The target is an AlpA family transcriptional regulator from Pseudomonadota, possibly one domain of the full protein.

Target sequence: MIEDRYIRIKELAVMLSIGKSTIYRLVQENKFPKQIKLTERTAVWRLSVINAWVTEKENIQTVRNPQL

The starting design is a 94-residue minibinder: SEEIIEFIENSADEVQDYLDLLENNELSEKEIDKIFAKIRKIIYDSFIKIDNMKQKFKGKPLGERGKRLQRRVKRLDDKFDELDDELEELADQQ

The predicted pose of the binder on its target:
């Protein structure tokens, strides 16, 4: 069974090795998944959504450079 | 430009004031929610401006003034990272 979880901006920035400012710019540009308002005080992403987004970016790069 | 950097610097001071208000006052749950939303919007907007400024300096030769402005932007990025962490810690206390 694949376990999903919520992830907040601090852990996400570490996981992806990019700054918070970069993540939020990409969100504003509609180039990154949007946050979910989990509570009035907490916004998160679903880890599975982040992983799917990463996989999609990898597949786009593979299609542009097939045979590699 | 320097005007955008000064605006972001003032925004950091505003966020710090709101964080102090959360920590040092008896507030209703509705008041706390409003302050959280305000802080989060300021932080979100500031990060976007910071990243835009970082892109403006990227790959360009900079004079002394430009280097000082770039250092101010980096300090702001670090400062807002700290403010954001503090906000999330306060959220966990609820």
């Amino acid at each position: 069974m694949i376990e999903d979880r919520y992830i907040r901006i601090k852990e996400l920035a570490v996981m992806l090795s990019i700054g918070k400012s970069t993540i939020y710019r990409l969100v504003q540009e509609n180039k990154f998944p949007k946050q979910i308002k989990l509570t009035e005080r907490t916004a998160v992403w679903r880890l599975s959504v982040i992983n799917a987004w990463v996989t999609e970016k990898e597949n786009i790069q593979t299609v542009r450079n097939p045979q590699l | 430009s320097e005007e955008i950097i000064e605006f972001i610097e003032n925004s950091a001071d505003e966020v710090q004031d709101y964080l102090d208000l959360l920590e040092n006052n008896e507030l209703s749950e509705k008041e706390i929610d409003k302050i959280f939303a305000k802080i989060r919007k300021i932080i979100y907007d500031s990060f976007i401006k910071i990243d835009n400024m970082k892109q403006k300096f990227k790959g360009k030769p900079l004079g002394e003034r430009g280097k000082r402005l770039q250092r101010r932007v980096k300090r702001l990025d670090d400062k807002f990272d700290e403010l954001d962490d503090e906000l999330e810690e306060l959220a966990d206390q609820q």

The target's site is rich in positive charge. It includes Arg8 and Lys10, a helical stretch bearing Lys20, Ser21, Thr22, Tyr24, Arg25 and Gln28, and a loop bearing Glu40 and Arg41. The binder faces it with its second and third helices.

Every structure here, and every gain, loss or tie, is computed rather than measured. Each mutant makes replacements in the best binder so far, called the incumbent.

Problem: Is the Arg40Asp/Ile48Glu mutant predicted to bind less or more avidly than the incumbent?

Solution: Less avidly. Binder Arg40 hydrogen-bonds to the backbone of target Arg41, whereas the shorter aspartate finds no lasting partner. Ile48 rests against target Tyr24 and Gln28, but glutamate keeps only Gln28. Either loss could matter, and the starting design stays.

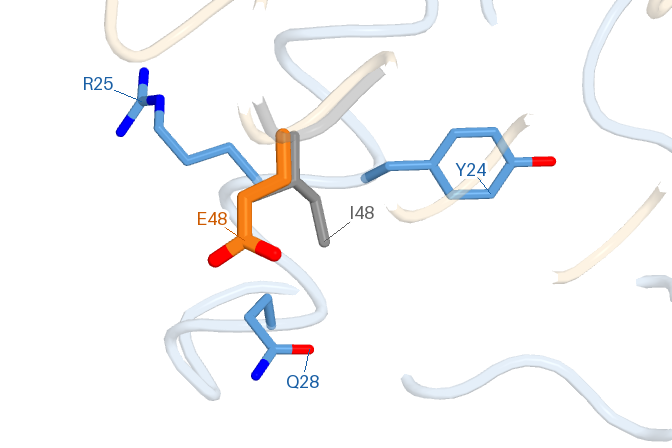
Ile48Glu beside target Tyr24, Arg25 and Gln28, with the old side chain gray, the new one orange and target residues blue. In every panel, a dashed line is a polar contact in that particular model; some don't hold up in repeat predictions, and the text doesn't count them.

Problem: Would the Asp84Phe/Glu88Gln mutant lose its grip?

Solution: Yes, its predicted grip loosens greatly. In the incumbent's third helix, Asp84 and Glu88 form salt bridges with target Lys20 and Arg8, respectively. Both charges disappear, but the mutant cannot be placed reliably, so its contacts are unknown.

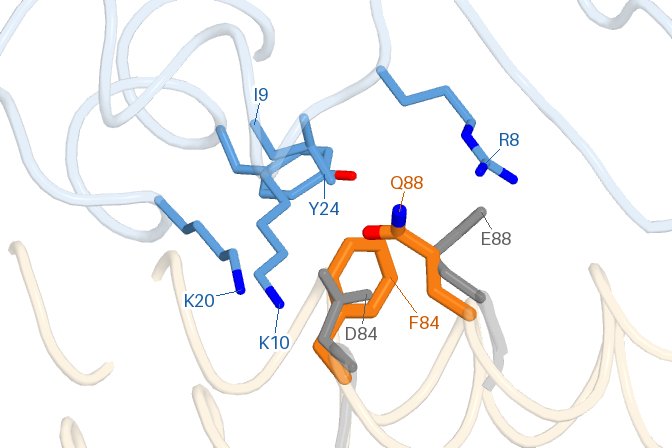
Asp84Phe/Glu88Gln with target Arg8, Lys10 and Lys20.

Problem: Evaluate Ala91Leu/Asp92Glu against the incumbent.

Solution: It is predicted to underperform. Near the binder's end, leucine touches target Arg41 as alanine did, and glutamate preserves the salt bridge to target Arg8. Farther away, binder Asp51 loses its hydrogen bond to target Thr22. The local contacts do not explain the decline.

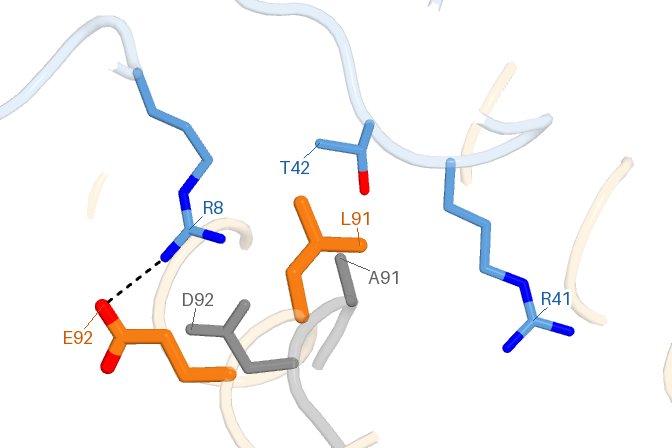
Ala91Leu/Asp92Glu with target Arg8, Arg41 and Thr42.

Problem: Does binding survive Ile48Ala/Asn52Ser intact?

Solution: Yes, predicted binding is about the same. Alanine gives up target Tyr24 and Gln28 for Arg25, while binder Tyr44 gains contact with target Val27. Position 52 only grazes target Arg25 either way. Isoleucine's bulk seems dispensable, but a tie leaves the incumbent in place.

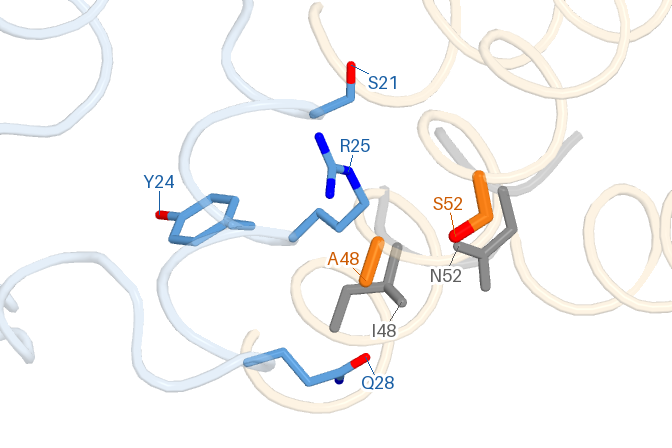
Ile48Ala/Asn52Ser with target Tyr24, Arg25 and Gln28.

Problem: Suppose someone swapped in Ile48Arg/Asp85Asn. Would that be an upgrade?

Solution: No, a large predicted downgrade. Arginine at 48 loses target Tyr24 and brings positive charge toward an already positive surface. Binder Asp85 forms salt bridges with target Lys10 and Lys20; neutral asparagine still touches Lys10 and hydrogen-bonds to Lys20, but loses both bridges. Poorer charge matching is a plausible cause.

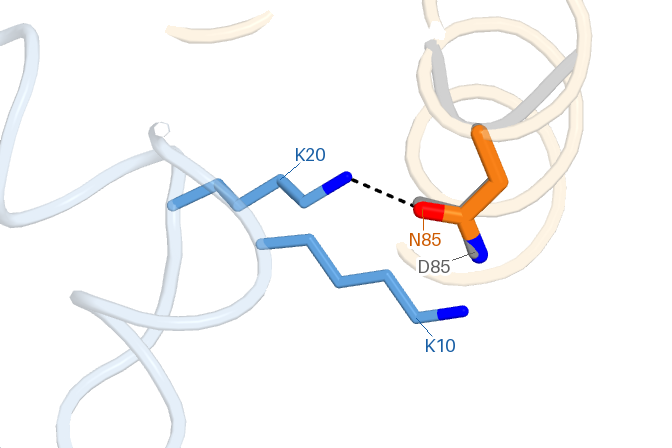
Asp85Asn with target Lys10 and Lys20.

Problem: Should Tyr44Glu/Phe47Val bind less or more avidly than the incumbent?

Solution: Much less avidly, by prediction. Glutamate at 44 still meets target Tyr24, though without an aromatic face to offer. Phe47 spans target Lys20, Ser21 and Tyr24, while the shorter valine misses Lys20. Binder Lys54 also loses its hydrogen bond to target Ser21. Shrinking this nonpolar patch probably hurts.

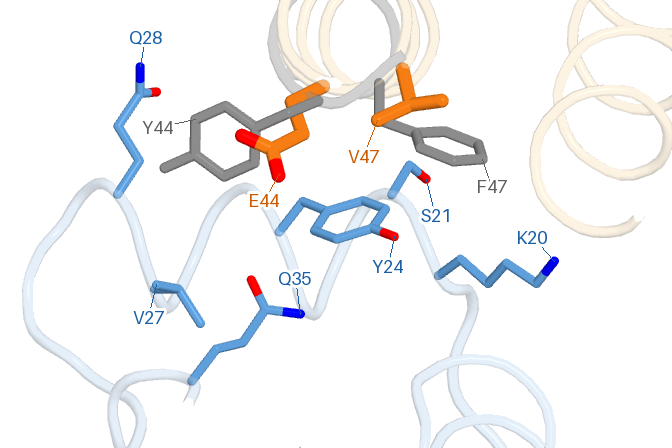
Tyr44Glu/Phe47Val with target Lys20, Ser21 and Tyr24.

Problem: If Arg40Asn/Phe47His were made, would its hold slip?

Solution: Yes, the modelled hold loosens. Asparagine at 40 drops the bond to the backbone of target Arg41. Histidine at 47, more polar than phenylalanine, keeps target Ser21 and Tyr24 but loses Lys20. The salt bridges from binder Asp84 to target Lys20 and from Asp85 to target Lys10 also vanish, so the cost may be spread widely.

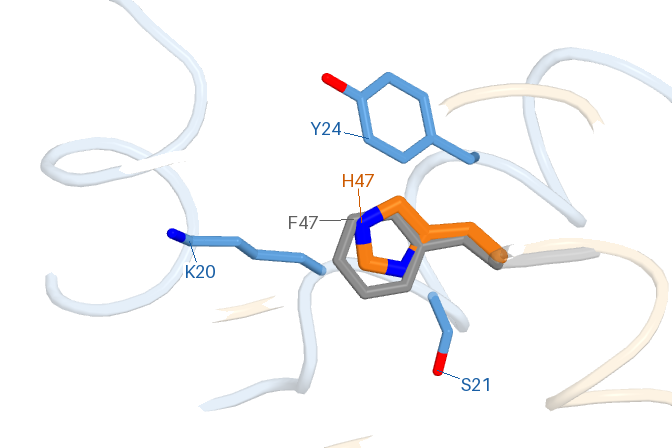
Phe47His with target Lys20, Ser21 and Tyr24.

Problem: How does Phe36His/Phe47Met compare with the incumbent?

Solution: It is predicted to outperform it. Histidine at 36 keeps phenylalanine's contact with target Arg41 and adds a hydrogen bond to its backbone. Methionine at 47, flexible and nonpolar, retains target Lys20, Ser21 and Tyr24. Target Ser21 now hydrogen-bonds to binder Asp77 instead of Lys54. Neither replacement can take sole credit, and both carry forward in the new incumbent.

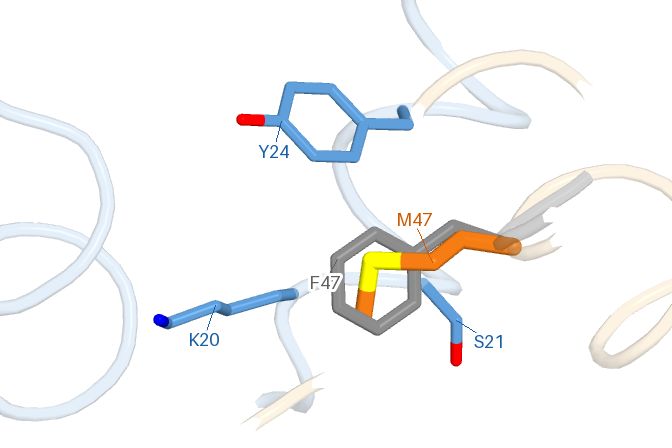
Phe47Met with target Lys20, Ser21 and Tyr24.

Problem: Does binding come through Asp51Lys/Asn52Leu unharmed?

Solution: No, it is predicted to weaken sharply. Binder Asp51 touches target Ser21, hydrogen-bonds to Thr22 and forms a salt bridge with Arg25. Lysine keeps only Thr22, and its charge probably repels Arg25. Leucine at 52 makes fuller contact with that arginine than asparagine did, but the Asp77 bond to target Ser21 is lost.

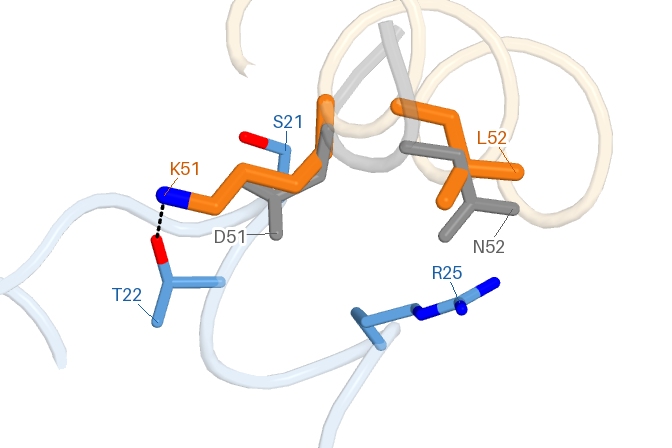
Asp51Lys/Asn52Leu with target Ser21, Thr22 and Arg25.

Problem: Would swapping in Glu29Gly/Asp33Glu be an upgrade?

Solution: No, a predicted downgrade. Binder Glu29 holds target Arg41 through a salt bridge and a backbone hydrogen bond. Glycine makes neither and tends to destabilize helices. Glutamate at 33 keeps aspartate's bridge to that arginine, but binder Ile32 loses contact with it and His36 loses its hydrogen bond. The cradle around target Arg41 appears to loosen.

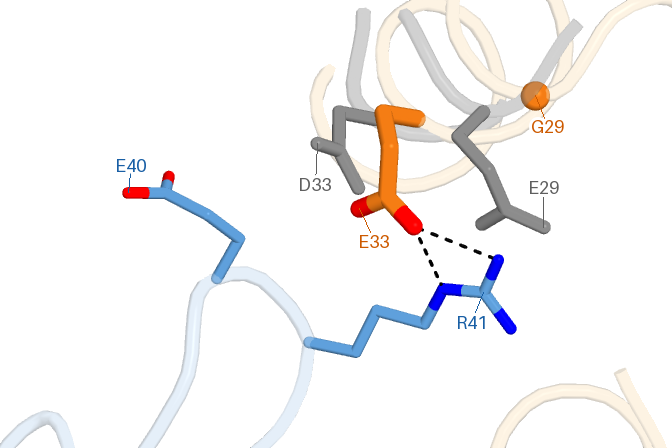
Glu29Gly/Asp33Glu with target Glu40 and Arg41.

Problem: Is Asp51Ser/Asp84Ser expected to bind less or more avidly than the incumbent?

Solution: More avidly. Serine at 51 lets go of target Thr22 and trades the Arg25 salt bridge for a hydrogen bond. Serine at 84 still touches target Lys20, without a bridge. Although His36 loses its bond to target Arg41, binder Glu88 gains hydrogen bonds to target Arg8 and the backbone of Ile9 and Lys10. The smaller side chains may let the binder seat better. Both serines join the incumbent.

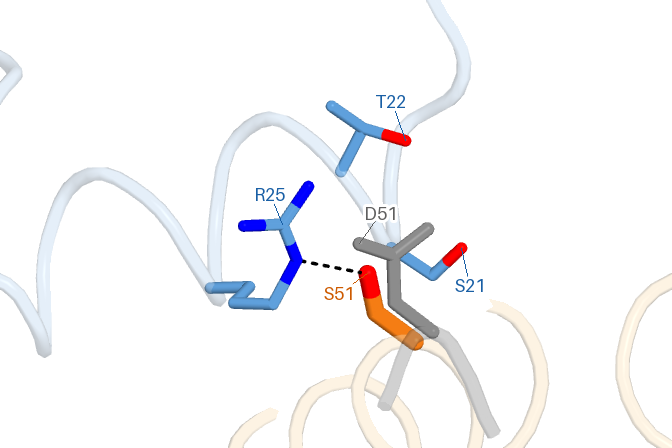
Asp51Ser with target Ser21, Thr22 and Arg25.

Problem: Would Ala37Leu/Glu88Leu lose hold of the target?

Solution: Yes, its predicted hold is far weaker. Binder Ala37 has no persistent partner, whereas Glu88 engages target Arg8, Ile9 and Lys10. Leucine's side chain can form neither salt bridges nor hydrogen bonds, making position 88 the likelier cause, though no dependable model of the complex emerges.

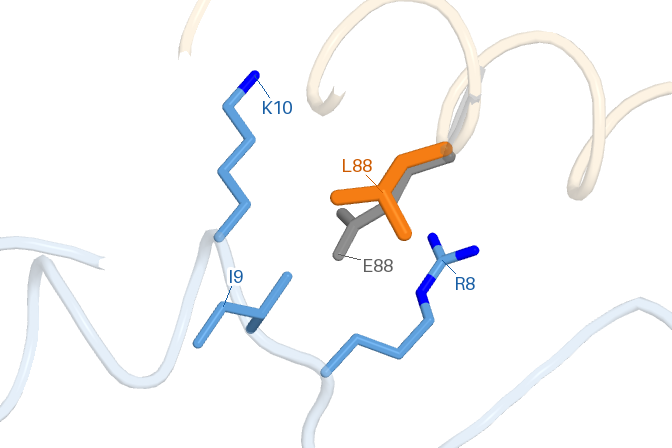
Glu88Leu, overlaid on the earlier design's pose, with target Arg8, Ile9 and Lys10.

Problem: Assess Ser51Leu/Asp92His against the incumbent.

Solution: It is predicted to fall far short. Leucine cannot supply Ser51's hydrogen bond to target Arg25, and histidine removes the charge that pairs Asp92 with target Arg8. The mutant's position on the target is uncertain, so these explanations are tentative.

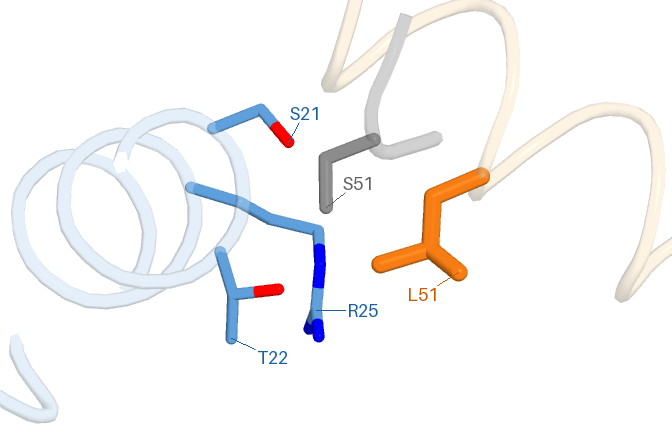
Ser51Leu, overlaid on the earlier design's pose, with target Ser21, Thr22 and Arg25.

Problem: Is binding preserved with Ile32Tyr/Ser51Trp?

Solution: No, computed binding weakens. Tyrosine at 32 lies against target Arg41 as isoleucine did. Tryptophan at 51 covers target Ser21, Thr22 and Arg25 but forfeits the hydrogen bond to Arg25. Binder Glu29 and Asp77 also lose hydrogen bonds, to target Arg41 and Ser21 respectively. The added bulk may displace useful polar contacts.

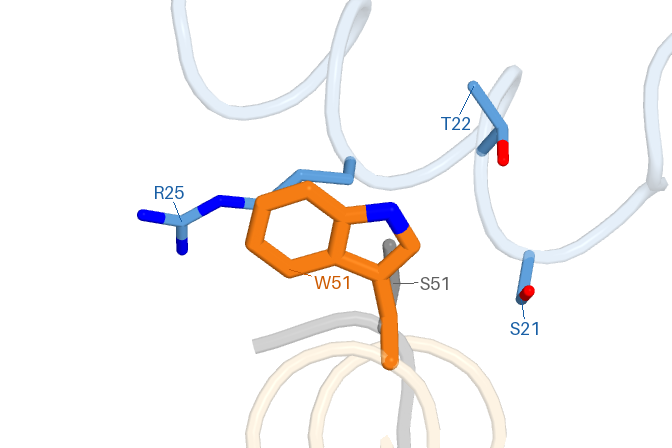
Ser51Trp with target Ser21, Thr22 and Arg25.

Problem: Suppose the binder carried Ala37Gln/Glu88Pro. Is that a step up?

Solution: No, a long step down in predicted binding. Glutamine at 37 merely brushes target Glu40. Proline, a helix breaker, keeps none of Glu88's contacts with target Arg8, Ile9 and Lys10, and binder Glu29 and Ile32 release target Arg41. Glutamine, leucine and proline at 88 all accompany large losses, suggesting that the glutamate is an anchor.

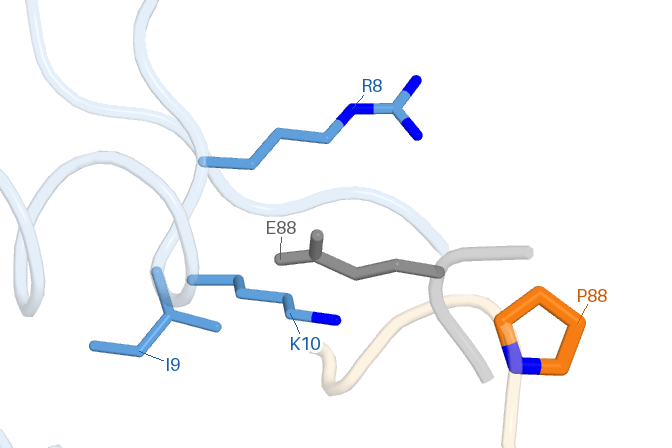
Glu88Pro with target Arg8, Ile9 and Lys10.

Problem: Would Arg40Gln/Asp81Tyr bind less or more avidly than the incumbent?

Solution: Far less avidly, as modelled. Binder Arg40, by now bonded to the backbone of target Glu40, gives way to a glutamine that bonds to target Tyr24. Tyrosine at 81 keeps a backbone hydrogen bond with target Lys20 but loses the salt bridge. Binder Asp33 also sits close to the like charge of target Glu40. Both lost charges may contribute.

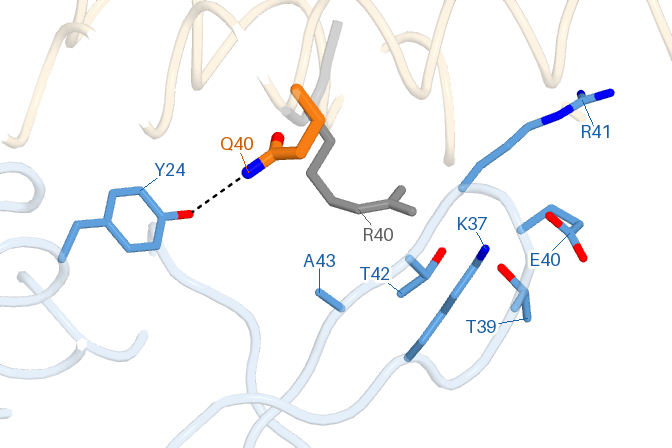
Arg40Gln with target Tyr24, Glu40 and Arg41.

Problem: Would Lys54Asn/Ala91Ser loosen the binder's grip?

Solution: No, the predicted grip stays about the same. Binder Lys54 only skims target Ser21, so asparagine has little to lose. Serine at 91 turns alanine's glancing contacts into a hydrogen bond with target Arg8, with no evident net benefit. The incumbent stays.

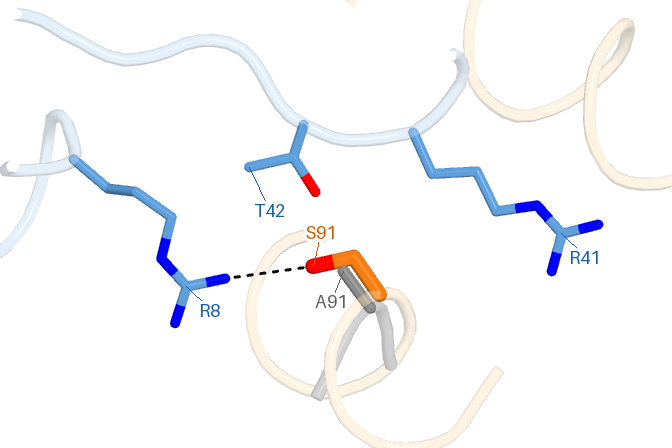
Lys54Asn/Ala91Ser's serine at position 91, with target Arg8, Arg41 and Thr42.

Problem: Weigh Asp33Asn/Lys54Ser against the incumbent.

Solution: It is predicted to roughly match it. Asparagine at 33 still touches target Glu40 and exchanges the Arg41 salt bridge for a hydrogen bond, while serine at 54 has no stable partner. Binder Glu29 and Arg40 each lose a hydrogen bond to that target loop, apparently at little cost. Neither replacement is kept.

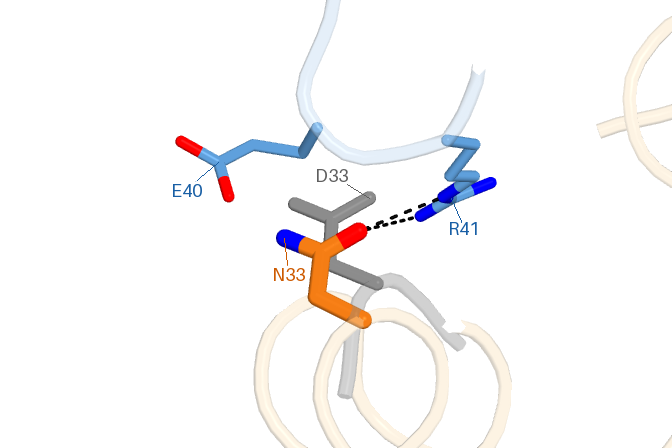
Asp33Asn with target Glu40 and Arg41.

The best design overall carries Phe36His/Phe47Met/Asp51Ser/Asp84Ser. It is predicted to bind far better than the start, with a confidently modelled interface.

Final sequence: SEEIIEFIENSADEVQDYLDLLENNELSEKEIDKIHAKIRKIIYDSMIKISNMKQKFKGKPLGERGKRLQRRVKRLDDKFDELSDELEELADQQ

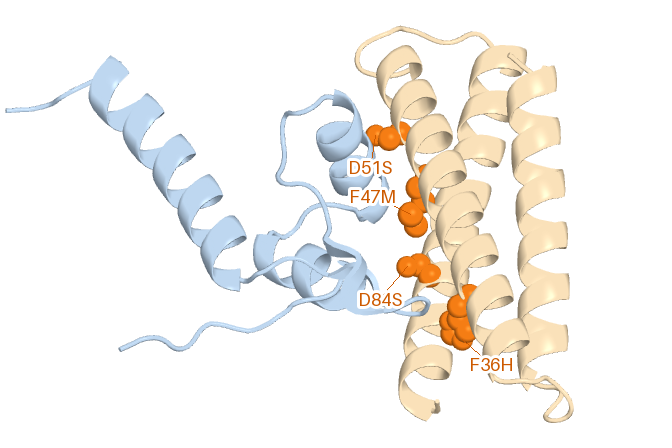
The final complex, with the target pale blue, the binder pale orange and side chains that differ from the start as orange spheres.

The predictions favor a binder that meets this positive surface with well-placed acids, although paired replacements leave each residue's share uncertain. The third helix offers Glu88 to target Arg8 and the neighboring backbone, Asp92 to Arg8, Asp81 and Asp85 to Lys20, and Asp77 to Ser21. Not every acid is needed: small, polar serines are favored together at binder positions 51 and 84.

On the second helix, the predictions favor Tyr44 against target Tyr24 and a long nonpolar side chain at 47, such as methionine, that also reaches target Lys20. Binder Glu29, Ile32 and His36 surround target Arg41, and Arg40 reaches that loop's backbone. Position 54 is tolerant, 33 accepts asparagine and 48 accepts alanine.

The modelled losses argue against replacing binder Glu88 or Arg40, putting glycine at 29, placing either charge at 48, and adding positive charge or bulk at 51 or an aromatic ring at 81 or 84.